An antibody Fv against an Actinomadura PqqD family chaperone

The starting design was an antibody Fv set against the strands and neighboring helices of a lasso peptide biosynthesis PqqD family chaperone from Actinomadura.

Target: MAQVFRLSGDIARTATEYGEVLLDERRGRYFRLSRTAAVIVGLLEDGGDVPGTARELHERYGIAEDRARADIAGLLARLRDLGLVAS

Starting design: VH: EVQLLESGGGLVQPGGSLRLSCAVSGITVSDYDMNWVRQAPGKGLEWIGIIYSNGYTLYATWAKGRFTISRDNSKNTVYLQMNSLRAEDTAVYYCARQLKSDVKTDAMDLWGQGTLVTVSS VL: DIQMTQSPSSVSASVGDRVTITCQSSPSVRVSFASWYQQKPGKAPKLLIYEDSKLQSGVPSRFSGSGSGTDFTLTISSLQPEDFATYYCGGLVIPPREYTFGGGTKVEIK

HC and LC mark the binder's heavy and light chains, each numbered sequentially, and unmarked residues are the target's. The third HC loop lay along a target strand, making backbone hydrogen bonds with Arg32 and Ser34, while HC Val103 sat among Phe31, Leu33, Arg78 and Leu82. The second HC loop covered Glu17 and Tyr18, and the LC met Arg29, Tyr30 and Phe31.

All structures were computed, and each substitution's effect was inferred from a model's score for the interface, so nothing was measured. Each step was compared with the reference, the best design up to that point.

Step 1 combined HC N54R with LC D52E. HC Asn54 had hydrogen-bonded to the backbone of Glu17, and LC Asp52 had formed a salt bridge with Arg29. The predicted effect was strongly negative, and the model could not place the variant reliably. Both new side chains were longer and may have overshot their partners, though neither was tested alone.

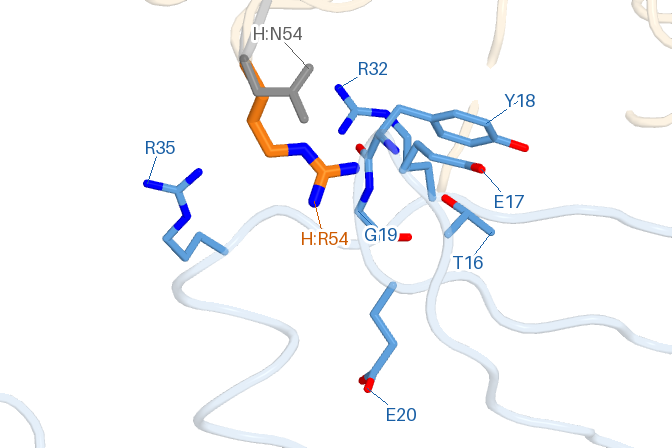
HC N54R laid onto the earlier pose near Glu17, Tyr18 and Arg35, with the old side chain gray, the new one orange and target residues blue. Each close-up shows one of several predicted models, with close polar atoms joined by dashes; a bond that most other predictions lack is treated as absent in the text.

Step 2 made LC S32R, replacing a serine that hydrogen-bonded with Arg29 and the backbone of Tyr30. The calculation heavily disfavored it and gave no dependable pose. Arginine probably needed more room than this close approach to the strand allowed, and it brought positive charge toward Arg29.

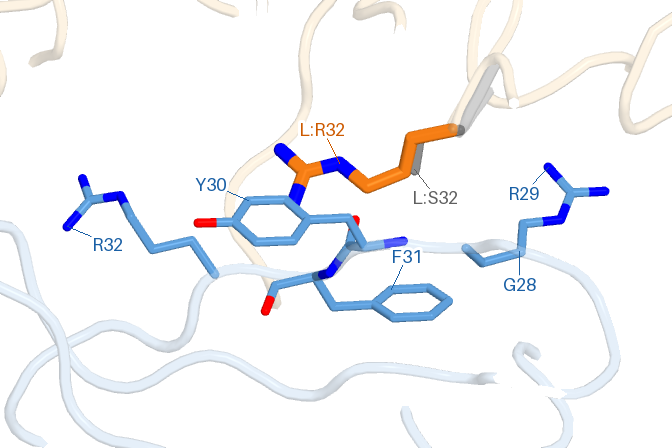
LC S32R laid onto the earlier pose beside Arg29, Tyr30 and Phe31.

Step 3 paired HC D33W with LC R97I. HC Asp33 had formed a salt bridge with Arg32, while LC Arg97 had hydrogen-bonded to Tyr18 and rested against both Tyr18 and Tyr30. The variant was far inferior by the score, and its placement was uncertain. Replacing two charged partners with hydrophobic groups plausibly left this polar patch unsatisfied.

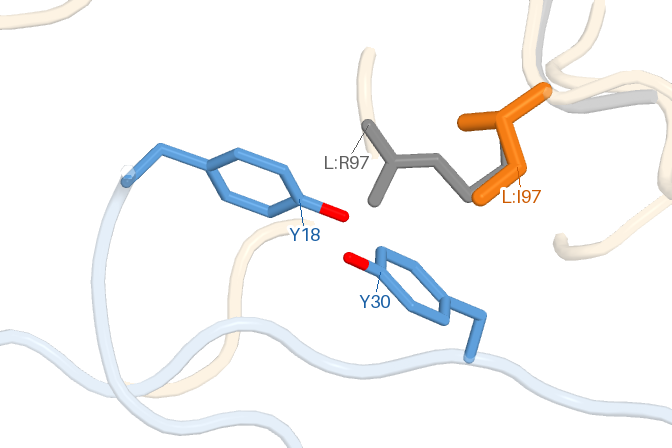
LC R97I laid onto the earlier pose with Tyr18 and Tyr30.

In step 4, HC D33S accompanied LC F33L. The aspartate had paired with Arg32, and the phenylalanine had packed against Arg29, Phe31 and Leu82. The predicted effect was sharply negative, with no trustworthy pose. Serine lacked the charge for a salt bridge and leucine lacked the ring's broad face, so either could have contributed.

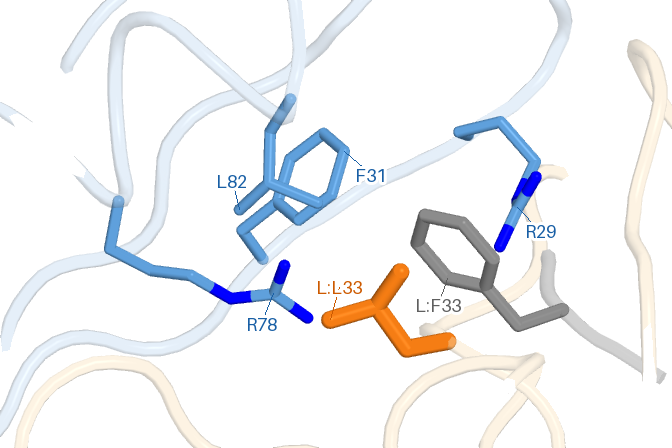
LC F33L with Arg29, Phe31, Arg78 and Leu82.

Step 5 tested LC F33L alone, changing only the ring that lay against Arg29, Phe31 and Leu82. It was disfavored by the calculation, and the pose again remained unresolved. An aromatic face likely suited the flat groups of Arg29 and Phe31 better. The loss was smaller than in step 4, suggesting that removing HC Asp33 had carried its own cost.

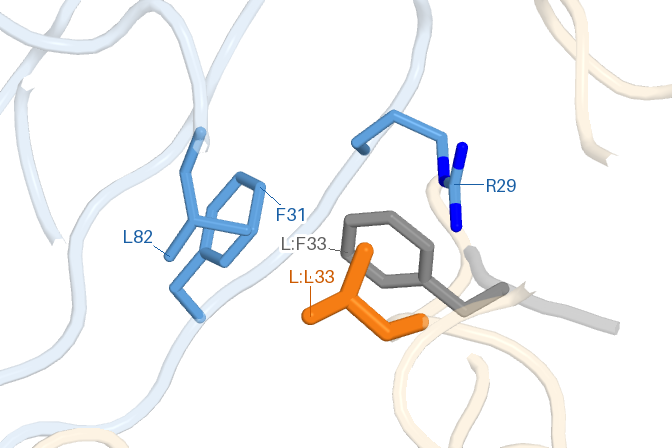
LC F33L beside Arg29, Phe31 and Leu82.

Step 6 introduced HC Y52F and HC D109L. The tyrosine had packed against Tyr18 and Arg32, whereas the aspartate had no lasting target contact. This design was far superior by the score and became the reference. HC Phe52 kept both contacts, and HC Leu109 made no steady ones. HC Asp106 gained a salt bridge with Arg32, although the positive LC Arg97 also came near that residue. Shedding a hydroxyl or resettling the third HC loop might explain the gain, but the two substitutions were not separated.

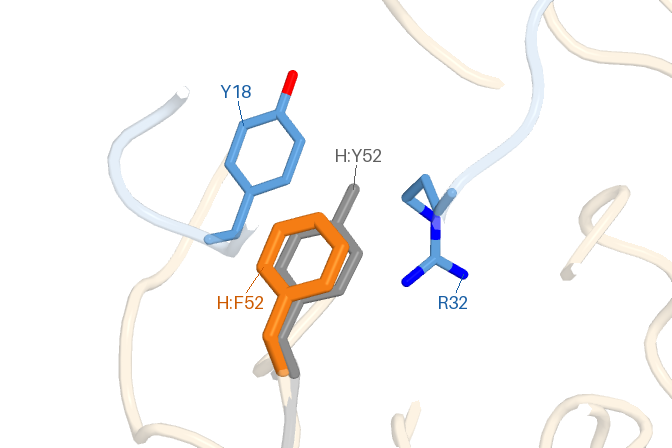
HC Y52F with Tyr18 and Arg32.

Step 7 made HC F52D and HC N54K, replacing the ring against Tyr18 and Arg32 and the amide bonded to the Glu17 backbone. The predicted effect was strongly negative, and no convincing arrangement emerged. Although the new charges nominally complemented Arg32 and Glu17, they probably could not replace ring packing and a short hydrogen bond.

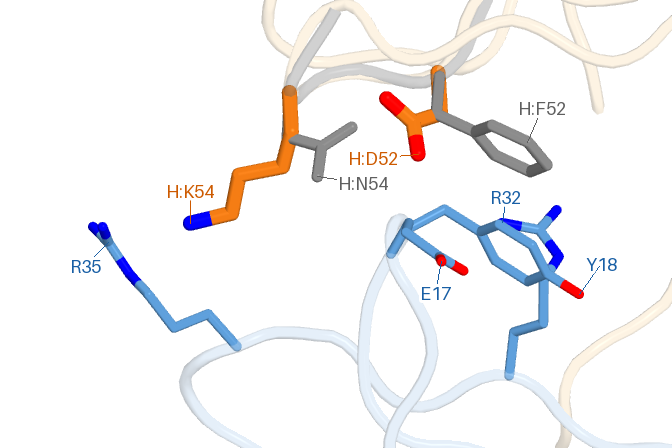
HC F52D and HC N54K laid onto the earlier pose near Glu17, Tyr18, Arg32 and Arg35.

Step 8 joined HC Y56A with HC D102E. The tyrosine had covered Glu17 and Tyr18, and the aspartate had held Ser34 through backbone and side-chain hydrogen bonds. The calculation disfavored the pair by a wide margin. HC Ala56 still touched both partners, HC Glu102 still bonded to Ser34, and LC Val31 gained a backbone hydrogen bond to Arg29. However, HC Leu58 lost contact with Tyr18, and HC Val103 lost its backbone hydrogen bond to Arg78. Thinner coverage of Tyr18 or a shift in the third HC loop could have been responsible.

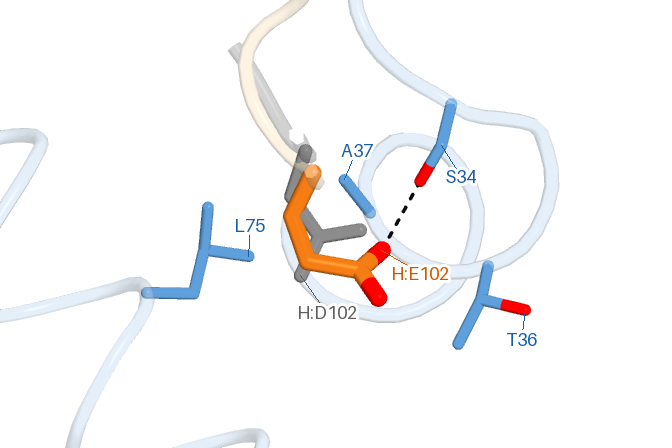
HC D102E with Ser34, Thr36, Ala37 and Leu75.

Step 9 combined HC V103A and LC D52G. The valine had nestled among Phe31, Leu33, Arg78 and Leu82, and the aspartate had paired with Arg29. By the score the result was far inferior, and it could not be positioned with confidence. An underfilled hydrophobic pocket and a missing salt bridge were both plausible causes.

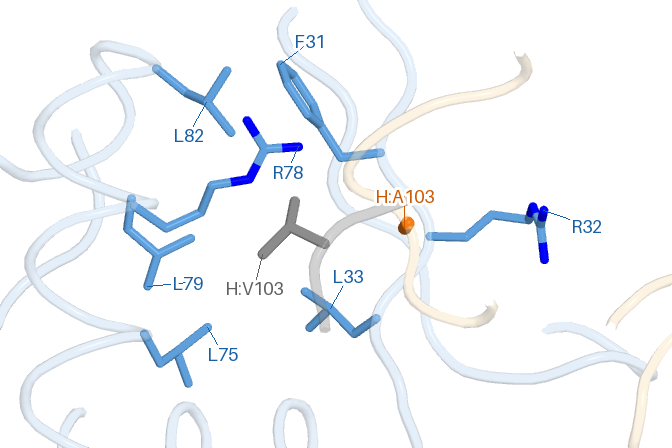
HC V103A laid onto the earlier pose among Phe31, Leu33, Arg78, Leu79 and Leu82.

Step 10 paired the reversion HC F52Y with LC R97S. The phenylalanine had contacted Tyr18 and Arg32, while the arginine had rested on Tyr18, close to the like charge of Arg32. The predicted effect was severely negative, leaving no reliable pose. Tyrosine had been compatible with a pose in the starting design, which cast suspicion on the short serine, though the restored hydroxyl may also have cost something.

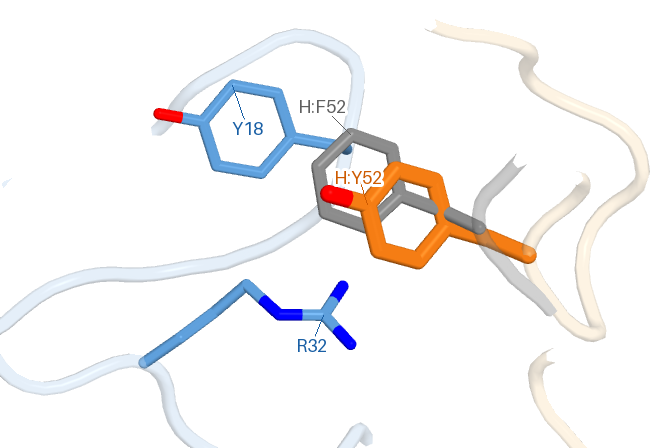
HC F52Y beside Tyr18 and Arg32.

Step 11 made HC Q98D, at a glutamine that hydrogen-bonded to Arg32. The calculation favored it, and it was carried into the new reference. HC Asp98 had no steady target contact, so direct contacts did not explain the gain. Extra negative charge near Arg32 may have helped at longer range.

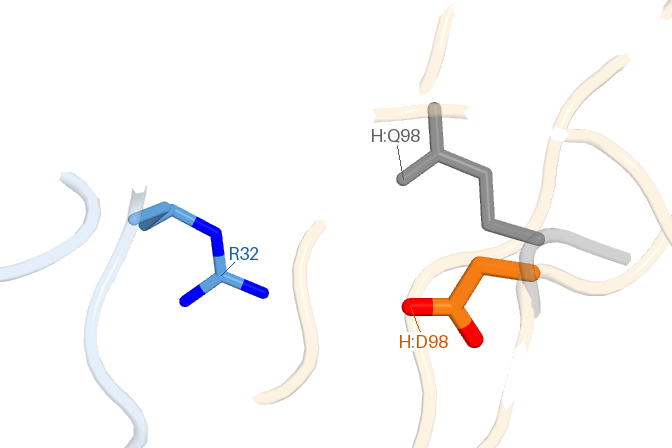
HC Q98D with Arg32.

Step 12 brought together HC F52T and LC R97M. The ring had packed against Tyr18 and Arg32, while the arginine only grazed Tyr18 and Tyr30 in this reference. The variant was much inferior by the score. HC Thr52 scarcely reached the ring's partners, and LC Met97 merely brushed Thr16, Tyr18, Val21 and Tyr30. HC Asn54 lost its bond to Glu17 and met Arg35, and contacts around Ser34 were rearranged. The interface appeared to have slipped, perhaps for want of the ring.

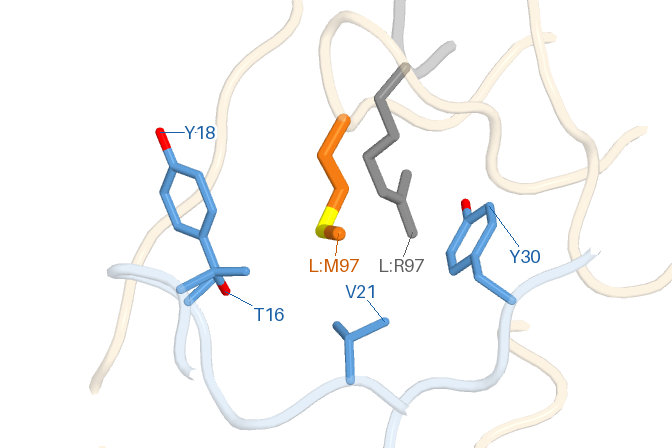
LC R97M with Thr16, Tyr18, Val21 and Tyr30.

Step 13 combined HC K104Q with LC L92P. The lysine had paired backbones with Arg32 and packed against it despite their shared charge, and the leucine had touched Tyr30. The predicted effect was positive, and both substitutions entered the reference. HC Gln104 kept the backbone bond and packing, while LC Pro92 had no persistent target contact. HC Asp98 now formed a salt bridge with Arg32, HC Val103 reached Leu79, and LC Ser32 packed against Arg29. Relief of charge repulsion was a reasonable explanation, although the proline may have contributed by shaping its loop.

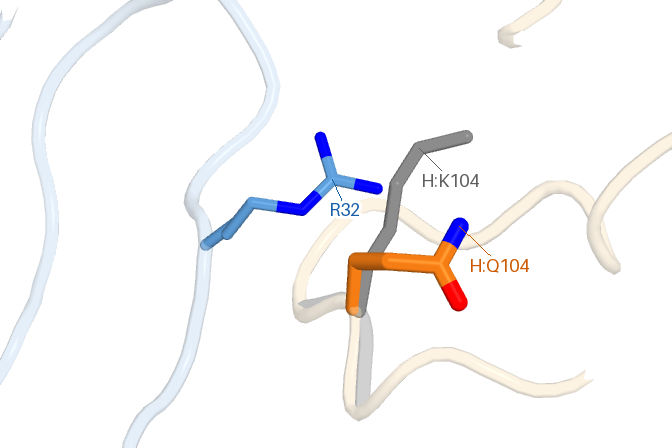
HC K104Q beside Arg32.

Step 14 made LC F33I, where the ring lay against Arg29 and Phe31. This variant was inferior by the score. Isoleucine retained both contacts and HC Gln104 gained a hydrogen bond to Arg32, so no lost partner accounted for the result. As with leucine, an aliphatic side chain seemed a poorer match than a flat ring.

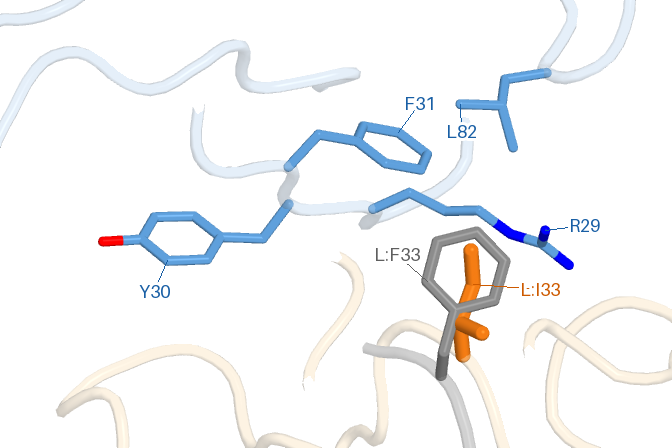
LC F33I with Arg29, Tyr30, Phe31 and Leu82.

Step 15 made LC I94V, shortening a side chain that touched Gly28 and Arg29. The predicted effect was essentially neutral, and the reference kept isoleucine. Valine contacted Tyr30 instead, and LC Arg97 packed against Tyr18. The site apparently accommodated either branched side chain by trading contacts.

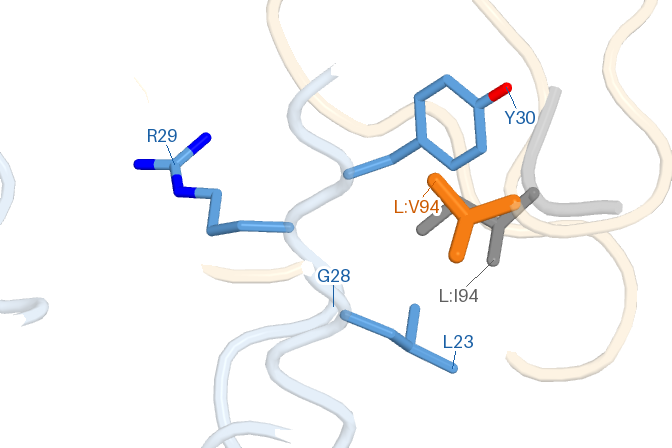
LC I94V with Leu23, Gly28, Arg29 and Tyr30.

The best design overall came from step 13 and carried HC Y52F, Q98D, K104Q and D109L together with LC L92P. It was far superior to the start by the score and had a confidently modelled interface, although whether it really binds remained unknown.

Final design: VH: EVQLLESGGGLVQPGGSLRLSCAVSGITVSDYDMNWVRQAPGKGLEWIGIIFSNGYTLYATWAKGRFTISRDNSKNTVYLQMNSLRAEDTAVYYCARDLKSDVQTDAMLLWGQGTLVTVSS VL: DIQMTQSPSSVSASVGDRVTITCQSSPSVRVSFASWYQQKPGKAPKLLIYEDSKLQSGVPSRFSGSGSGTDFTLTISSLQPEDFATYYCGGPVIPPREYTFGGGTKVEIK

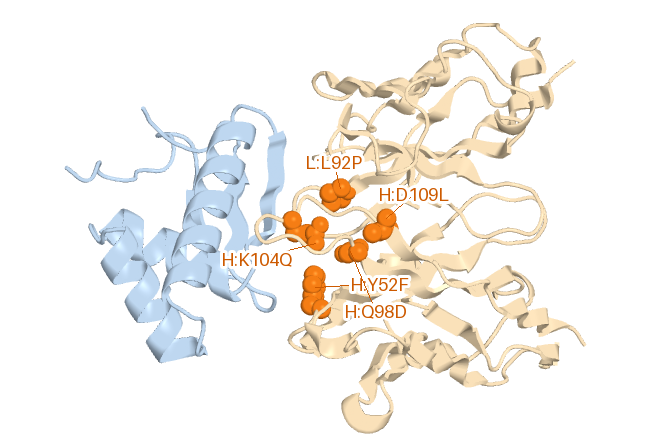
The whole final complex, with the target pale blue, the binder pale orange and side chains that differ from the start as orange spheres.

The predictions favored an acidic surround for Arg32, supplied by HC Asp33, Asp98 and Asp106, with a neutral glutamine at HC 104 pairing backbones with it. They favored aromatic rings at HC 52 against Tyr18 and Arg32 and at LC 33 against Arg29 and Phe31, plus a small polar residue at LC 32. LC 94 accepted isoleucine or valine.

Support for other positions came only from paired substitutions. Those results favored keeping HC Val103 in the hydrophobic pocket, HC Asp102 on Ser34, HC Asn54 and Tyr56 at the Glu17 and Tyr18 loop, and LC Asp52 opposite Arg29. They also favored keeping LC Arg97, despite its nearness to Arg32, since every variant that replaced it scored poorly. Overall, the calculations argued against swapping the interface rings for nonaromatic side chains, removing the acidic partners of the target's arginines, or putting a long, positive side chain at LC 32.